Client: Which surface of the target does this antibody Fv cover? The target is an HPt domain-containing protein from Jannaschia aquimarina.

Target sequence: MLDIERLSELAGEVGEEDLDMVLNLFLDEAEEVIERISKRMEDEDFAKATHFLRSGALNIGFSGLASAAGAADDLPPDRRGEAAASLTAVLLETRRVVGSTVGFAA

Starting design: VH: QVQLQQSGGGSVKPGGSLKLSCSASGFNFPGLKDSWVRQTPEKRLEWVASMRFMEPPNYPDTVKGRFTISRDTVKNIVYLQMSSLRSEDTAMYYCVRSPKHSRYWGQGTTVTVSS VL: DVLLTQTPLSLPVSLGEQASISCRSSQSLLGIDGNNYLEWYLQKPGQSPKLLIYKASNRASGVPDRFSGSGSGTDFTLKISRVEAEDLGIYYCFQSLDEHDTFGGGTKLEIK

Predicted complex (target, then binder):
Amino acid sequence: MLDIERLSELAGEVGEEDLDMVLNLFLDEAEEVIERISKRMEDEDFAKATHFLRSGALNIGFSGLASAAGAADDLPPDRRGEAAASLTAVLLETRRVVGSTVGFAA
Amino acid sequence: QVQLQQSGGGSVKPGGSLKLSCSASGFNFPGLKDSWVRQTPEKRLEWVASMRFMEPPNYPDTVKGRFTISRDTVKNIVYLQMSSLRSEDTAMYYCVRSPKHSRYWGQGTTVTVSS
Amino acid sequence: DVLLTQTPLSLPVSLGEQASISCRSSQSLLGIDGNNYLEWYLQKPGQSPKLLIYKASNRASGVPDRFSGSGSGTDFTLKISRVEAEDLGIYYCFQSLDEHDTFGGGTKLEIK
């Protein structure tokens, strides 16, 4: 679900005190993108959305979300509603794991 | 405690350029979405640029290629670079910062494009 | 782009009366999460627009409870149960579900 090495690198890049803010900003943006997917099924817009989710998630260290975005990109147009549901589920799990992992600071 | 202070408006001839600035205070980092919205003399509101945390900037067709939104995250400033200005770009320009459940608007700055 | 159509364009009212403003969307604003991504703004004379309602029915912080939003999908309503002088101005609906944000044309609330 999380790429711990990338998250540690990101913490060094933005400062450890800002990591939670950066993670939540991306998760909130990703949620809005997934909501657009549920109502916008044009091929070009869908590809932009799934490519953003995959690339952004890899850059942040959300490996589960990145994998789900890649799988969604492969779906045919008539199954894109399933993509939105799957991505929402992975987003929620990512938020849960971030809350228990990043919020657990020694 | 969040405040958006705008600067940079003015009058310009058609084809000219202006750069608008929007300084945010009360945030350590940009909001989820920063945008520019203009209000025409007829009081219609029109979105003209937006920028999220990681997605590329987005523009309506009416200004795409002429306007550029950017930000300086260290200084917490949002910019709108306007070029190839037309008379129909005459408006009051607002910057808007959109956290999840709040919307913060600047005070507005007037741009007038006339011969 | 999503077209938002507001009615009426001008709404004269007496103080203390109820006001009702309609916003109709050319596309559904209902997200997969069950929320409607429709906002209402008030612009008082000489001021910037201010958020009244987000996600169709949630009052923004500091907004009096005489303001209420309702509707789903393509049809939305803003109601003011008892109009006060400070409520006068132009009301706009706004959508942000699709990539291109759009505003309604505005409804001017004014004293009869």
């Amino acid at each position: 679900m999380l790429d711990i090495e990338r998250l540690s690198e990101l913490a060094g890049e933005v400062g450890e005190e800002d990591l939670d803010m950066v993670l939540n900003l991306f998760l909130d943006e990703a949620e809005e993108v997934i909501e657009r997917i549920s109502k916008r099924m044009e091929d070009e817009d869908f590809a932009k959305a799934t490519h953003f989710l995959r690339s952004g998630a890899l850059n942040i260290g959300f490996s589960g979300l990145a994998s789900a975005a890649g799988a969604a990109d492969d779906l045919p147009p008539d199954r894109r509603g399933e993509a939105a549901a799957s991505l929402t589920a992975v987003l929620l799990e990512t938020r849960r794991v971030v809350g228990s992992t990043v919020g657990f600071a020694a | 405690q969040v405040q958006l202070q705008q600067s940079g408006g003015g009058s310009v001839k058609p084809g000219g350029s202006l750069k608008l600035s929007c300084s945010a205070s009360g945030f350590n980092f940009p909001g989820l979405k920063d945008s520019w919205v203009r209000q025409t003399p007829e009081k219609r509101l029109e979105w003209v640029a937006s920028m999220r945390f990681m997605e590329p900037p987005n523009y309506p067709d009416t200004v795409k290629g002429r306007f550029t939104i950017s930000r300086d995250t260290v200084k917490n400033i949002v910019y709108l670079q306007m070029s190839s200005l037309r008379s129909e770009d005459t408006a009051m320009y607002y910057c808007v910062r959109s956290p999840k459940h709040s919307r913060y608007w600047g005070q507005g700055t007037t741009v007038t494009v006339s011969s | 782009d999503v077209l938002l159509t507001q009615t009426p364009l001008s709404l004269p009212v007496s103080l203390g009366e109820q006001a009702s403003i309609s916003c109709r969307s050319s596309q559904s604003l209902l997200g997969i999460d069950g929320n409607n991504y429709l906002e209402w703004y008030l612009q008082k004379p000489g001021q910037s627009p201010k958020l009244l309602i987000y996600k169709a029915s949630n009052r923004a912080s500091g907004v009096p409870d005489r303001f209420s939003g309702s509707g789903s999908g393509t049809d939305f309503t803003l109601k003011i149960s008892r109009v006060e002088a400070e409520d006068l101005g132009i009301y706009y609906c706004f959508q942000s579900l699709d990539e291109h944000d759009t505003f309604g044309g505005g409804t001017k609330l004014e004293i009869k």

Consultant: It lies mainly along one helix, from hydrophobic M21 and L25, across acidic D28, E29, E31, E32 and E35, to basic R36, K39 and the adjoining R40. All structures and binding effects here are computed, with no experimental measurements. Numbering is sequential along each chain, without antibody insertion codes. Binder residues carry VH or VL, and unlabelled residues are the target's.

Client: The first step is VL I32V, in CDR-L1, where the isoleucine rests against S38 and A84. What happens?

Consultant: It is expected to hurt, so the starting sequence remains the working design. The variant has no reliable pose. Valine is one carbon shorter and may fill this spot less well in the starting arrangement.

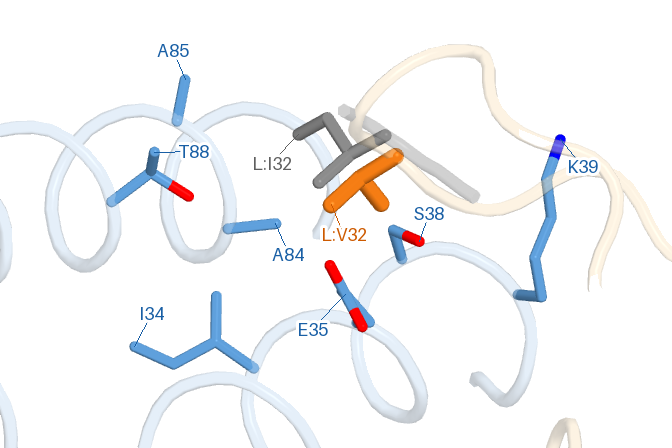
VL I32V near S38 and A84, with the old side chain gray, the new one orange and target residues blue, as in all the close-ups. In every panel, a dashed line is a polar contact in that particular model; a bond that most other predictions lack is treated as absent in the text.

Client: What about VH F29D with VL L30Y/Y37F? VH F29 lies on M21 and L25, VL L30 grazes K39, and VL Y37 meets E35.

Consultant: Together they are predicted to be severely damaging and are dropped. Without a dependable pose, the added charge, the added ring and the lost hydroxyl cannot be judged separately.

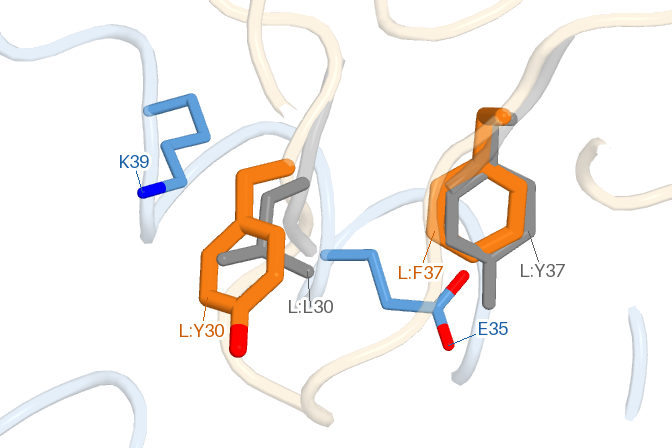
VL Y37F and L30Y, with target E35 and K39.

Client: Next is VH G31L with VL I32T/Y37T. The glycine brushes L25, while the VL residues contact S38, A84 and E35.

Consultant: This variant is much less likely to bind, by the model, and is set aside. Its placement is uncertain. Smaller, polar threonines may give up packing, or losing glycine may strain CDR-H1.

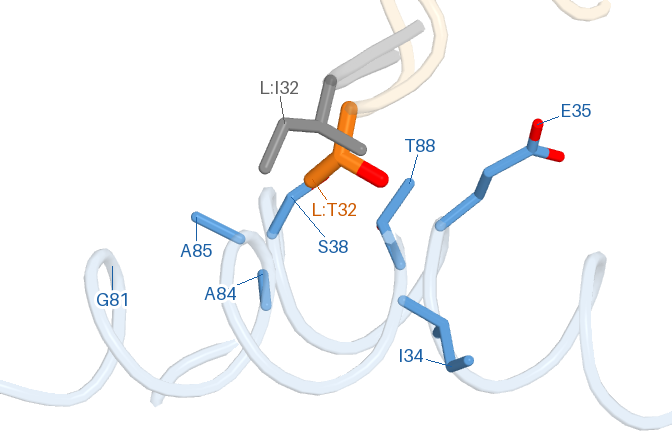
VL I32T, with target E35, S38 and A84.

Client: How does VH F29Y/P30F/L32F fare? In CDR-H1, VH F29 covers M21 and L25, VH P30 skims L25, and VH L32 sits against D28 and E29.

Consultant: It underperforms badly in silico and is discarded. No trustworthy complex emerges, perhaps because so many rings crowd a loop that also loses its stiffening proline.

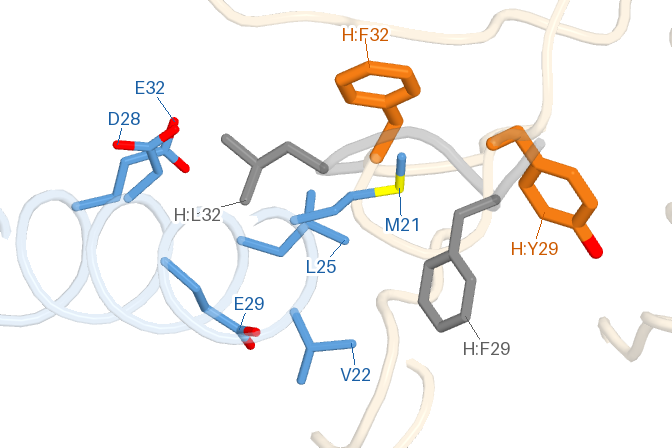
VH F29Y and L32F, with target M21, L25, D28 and E29.

Client: Consider VH E55M with VL Q27S/L97Y. VH E55 has a salt bridge to R36, contacts F52 and makes a backbone hydrogen bond with E29, despite their like charges. VL Q27 grazes R40, and VL L97 leans on E35 and K39.

Consultant: The set is predicted to impair binding greatly, so it goes no further. The pose is unresolved. Methionine cannot keep the salt bridge, which may contribute, but the VL edits could matter too.

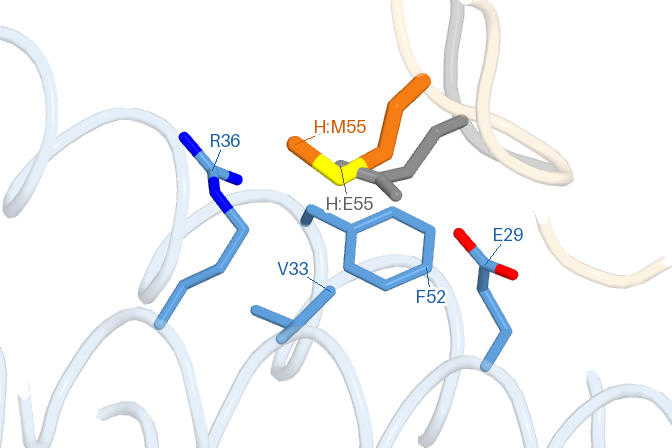
VH E55M, with target E29, R36 and F52.

Client: And VH F29D alone, replacing the ring on M21 and L25?

Consultant: It is predicted to be tolerated, with essentially no change, and is not adopted. The aspartate only skims L25, and VH M54 loses touch with I60. The ring therefore seems dispensable, and the second step's decline probably involves its VL edits.

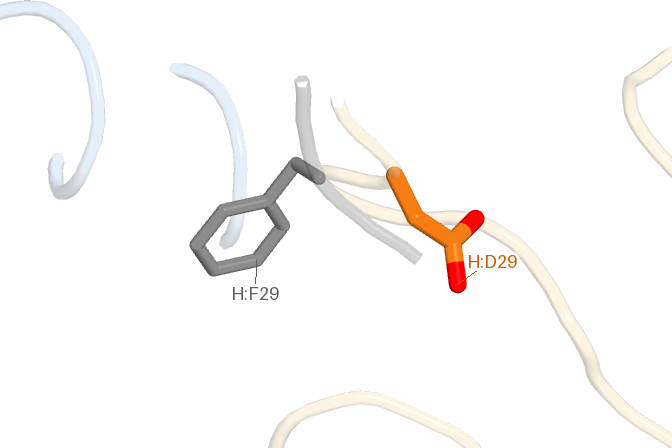
VH F29D, with no target residue close enough to be drawn.

Client: What does VL D98Q do? This CDR-L3 aspartate lies against R40 and forms a salt bridge with it.

Consultant: The model makes it less likely to bind, so aspartate stays. Glutamine contacts K39 instead, and the bridge is gone. A short, charged side chain may suit this site better than a longer, neutral one.

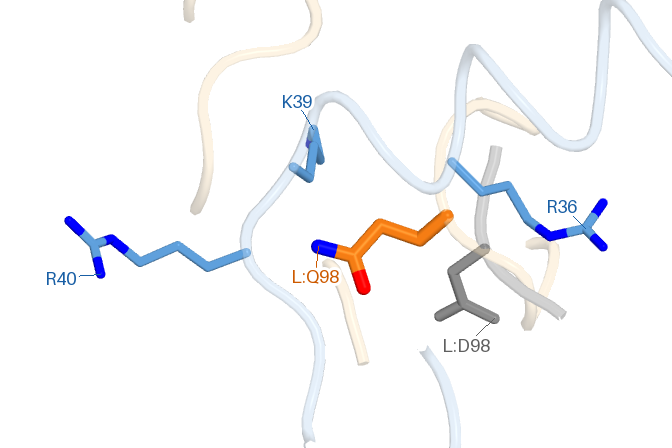
VL D98Q, with target R36, K39 and R40.

Client: Take VH L32F with VL I32Y/Y37P. The old residues touch, in order, D28 and E29, S38 and A84, and E35.

Consultant: These are expected to hurt a great deal and are left behind. The complex cannot be placed with confidence. The larger rings might clash, or proline might distort the VL backbone.

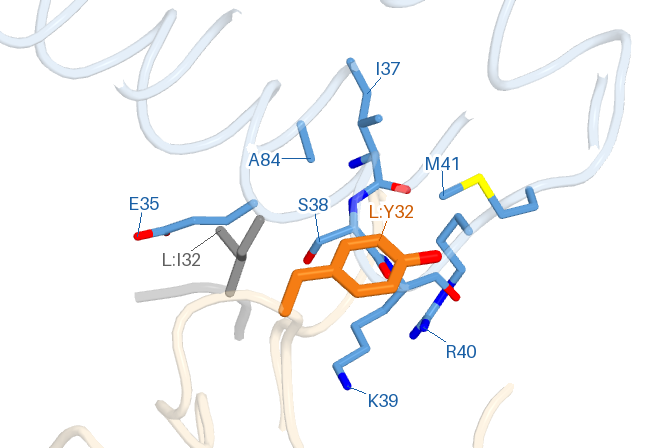
VL I32Y, with target S38, K39 and A84.

Client: Now VH F53P with VL L30A/D98E. VH F53, in CDR-H2, covers V22, L25 and F26 and has a backbone hydrogen bond with E29. VL L30 brushes K39, and VL D98 pairs with R40.

Consultant: The combination is predicted to be damaging, and the working design is unchanged. No firm pose is available. Proline removes both the aromatic ring and the backbone NH, a plausible cost that this step does not isolate.

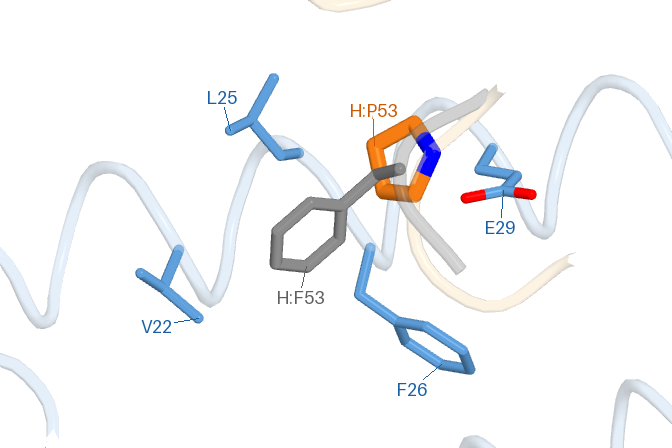
VH F53P, with target V22, L25, F26 and E29.

Client: What of VH F53H/K100L with VL I32V? VH F53 covers V22, L25 and F26, and VL I32 meets S38 and A84. VH K100, in CDR-H3, bridges to D28 and E31 but sits near the like-charged R95.

Consultant: It outperforms by a wide margin in silico and becomes the working design. The pose shifts. VH H53 hydrogen-bonds to E29, and VH L100 lies against E31 and E32. VL V32 nestles among S38, R80 and G81, with backbone-to-backbone hydrogen bonds to S38 and K39. VL D33 also bonds to the S38 backbone and VL S96 to K39, while VH M54 lets go of F26, E29 and F52.

Since VL I32V alone is predicted to hurt, its effect seems to depend on its neighbours. The gain may come from the new seating at the helix end, and no single edit can claim it.

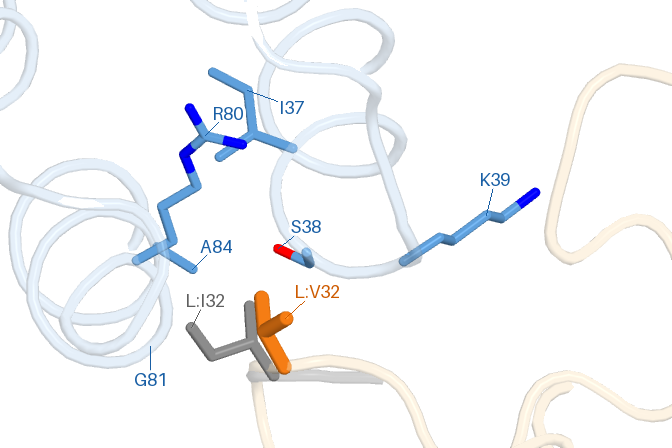
VL I32V, with target S38, K39, R80 and G81.

Client: From there, how about VH H101Y with VL V32S/D33N? VH H101 has no lasting contact, while the VL pair holds the backbone at S38 and K39, with the valine also against R80 and G81.

Consultant: That is predicted to impair binding severely and is not kept. The pose becomes uncertain. Backbone bonds could survive these edits in principle, but the valine's packing and the aspartate's charge may help position the loop. The added tyrosine could also interfere.

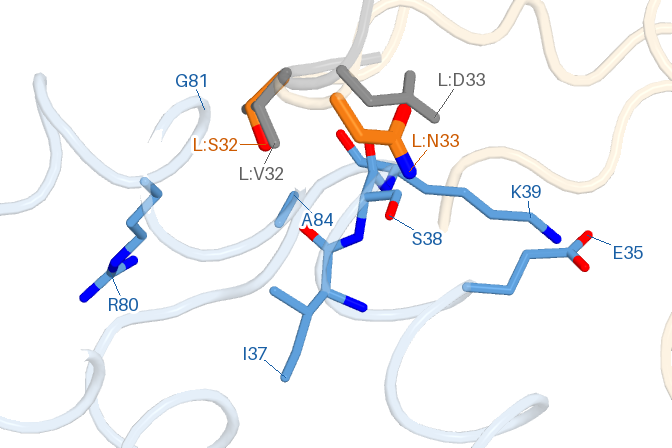
VL V32S and D33N, with target S38, K39, R80 and G81.

Client: And VL D98E alone? In the current pose the aspartate has no consistent target contact.

Consultant: It underperforms in silico, so aspartate remains. Glutamate does form a salt bridge with R40, and VL V32 gains contact with K39, but VH L100 loses E32. These contacts don't clearly explain the result, and a new salt bridge evidently need not mean a better prediction.

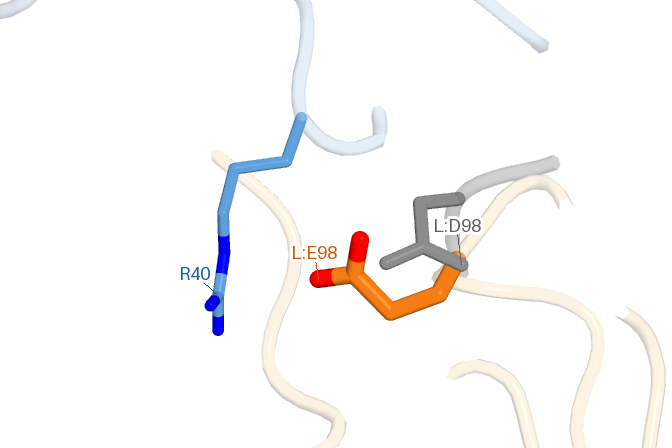
VL D98E, with target R40.

Client: What about VL G31P? The glycine lightly touches S38 and K39.

Consultant: This edit is expected to hurt greatly and is rejected. No credible pose remains. Glycine allows backbone shapes that proline forbids, and CDR-L1 may need one to present VL V32 and VL D33 to the target.

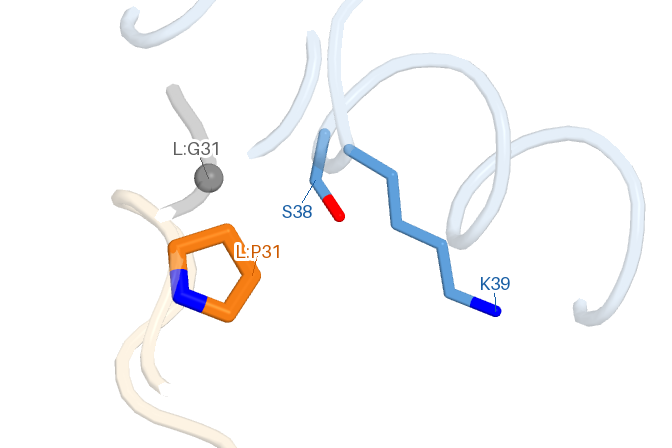
VL G31P, with target S38 and K39.

Client: Next is VH R52Y with VL K55R/S96L. VH R52 bridges to E32 and lies against the like-charged R36. VL K55 grazes E35, and VL S96 hydrogen-bonds to K39 through both backbone and side chain.

Consultant: The variant is less likely to bind, by the model, and is dropped. In a shifted pose, VH Y52 contacts E32 and hydrogen-bonds to E35, VL R55 finds no steady partner, and VL L96 keeps only the backbone bond. Losing the salt bridge and the serine hydroxyl may outweigh the new contacts, though the edits are not separated.

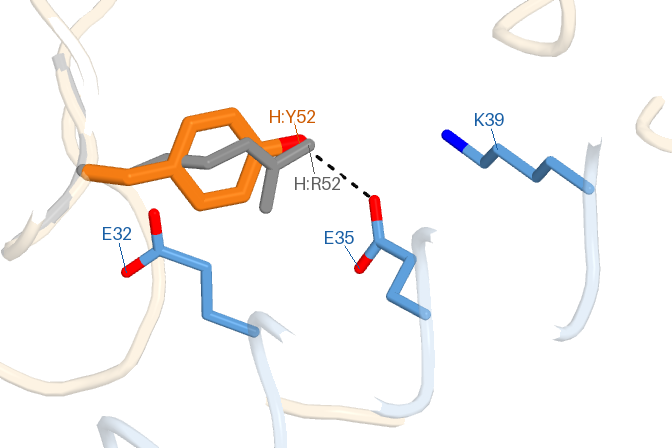
VH R52Y, with target E32, E35 and K39.

Client: What does VH P99K do? This CDR-H3 proline has no persistent contact with the target.

Consultant: It is predicted to be advantageous and joins the working design. Lysine lies along D28 and forms a salt bridge with it, although VH L32 loses contact with E32. The likely benefit is a positive partner for the acidic stretch, supplied from a previously idle position.

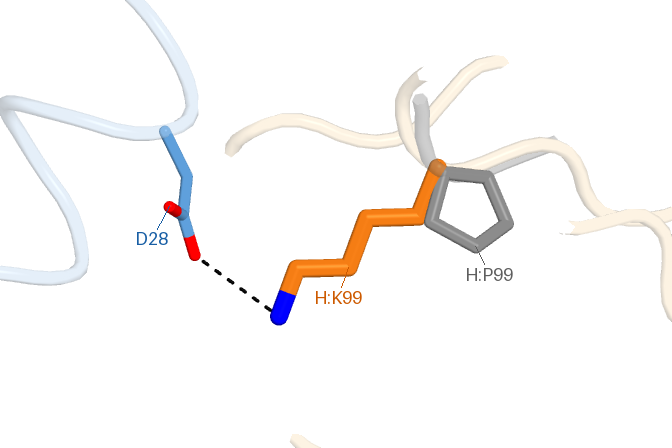
VH P99K, with target D28.

Client: And VH H53F/E55D with VL S28Q? VH H53 now only brushes E29, VH E55 bridges to R36, and VL S28 has a backbone hydrogen bond with R40.

Consultant: The set is predicted to improve binding and is carried forward. The restored VH F53 settles against E29, E32, V33 and F52, a different site from its original one. VH D55 bridges to both R36 and K48, and VH M54 regains F52, while VL Q28 merely grazes R40. Better ring packing and charge pairing probably contribute, but their shares are unknown.

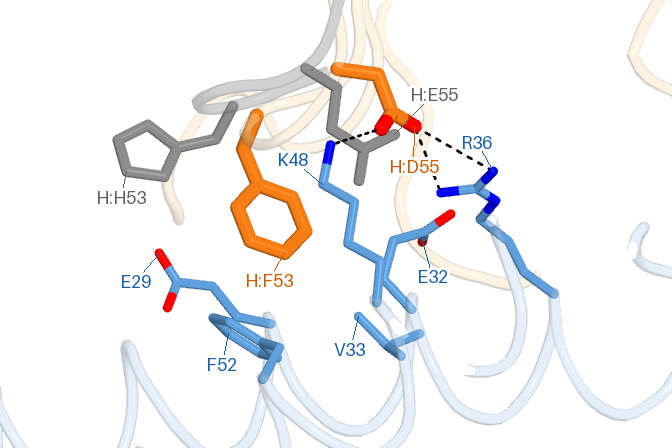
VH H53F and E55D, with target E29, V33, R36, K48 and F52.

Client: Which design comes out best overall?

Consultant: That one, with VH E55D/P99K/K100L and VL S28Q/I32V relative to the start. It is far more likely to bind, by the model, and its predicted interface is confident.

Final design: VH: QVQLQQSGGGSVKPGGSLKLSCSASGFNFPGLKDSWVRQTPEKRLEWVASMRFMDPPNYPDTVKGRFTISRDTVKNIVYLQMSSLRSEDTAMYYCVRSKLHSRYWGQGTTVTVSS VL: DVLLTQTPLSLPVSLGEQASISCRSSQQLLGVDGNNYLEWYLQKPGQSPKLLIYKASNRASGVPDRFSGSGSGTDFTLKISRVEAEDLGIYYCFQSLDEHDTFGGGTKLEIK

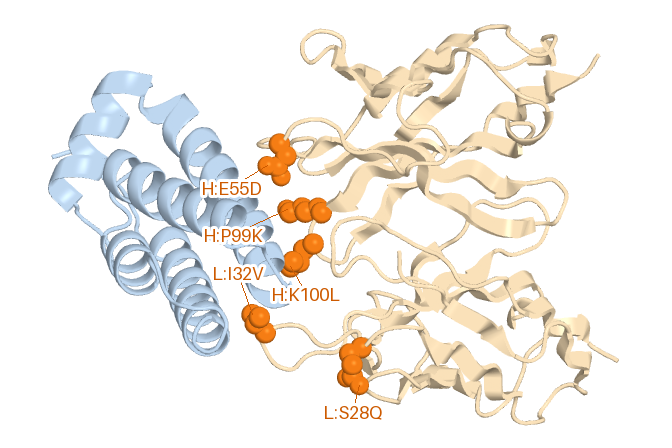
The whole final complex, with the target pale blue, the binder pale orange and the side chains that differ from the start as orange spheres.

Client: So what does this target want from a binder?

Consultant: The predictions favor matching the charges along the helix: lysine at VH 99 for D28, arginine at VH 52 for E32, and acids at VH 55 and VL 99 for R36, with VH D55 also reaching K48. Between these, they favor nonpolar packing, with VH F53 and VH M54 against F52, VH L32 against D28 and E29, and VH L100 against E31 and E35.

At the helix end, they favor flexible VL G31, compact VL V32 and VL D33 for backbone pairing with S38 and K39, plus the hydroxyl of VL S96. Only some of these preferences rest on single edits.

They disfavor proline at VL 31 and the longer glutamine or glutamate at VL 98. Sets that add rings to CDR-H1 or replace VL Y37 also fare poorly, though the individual culprits are unknown.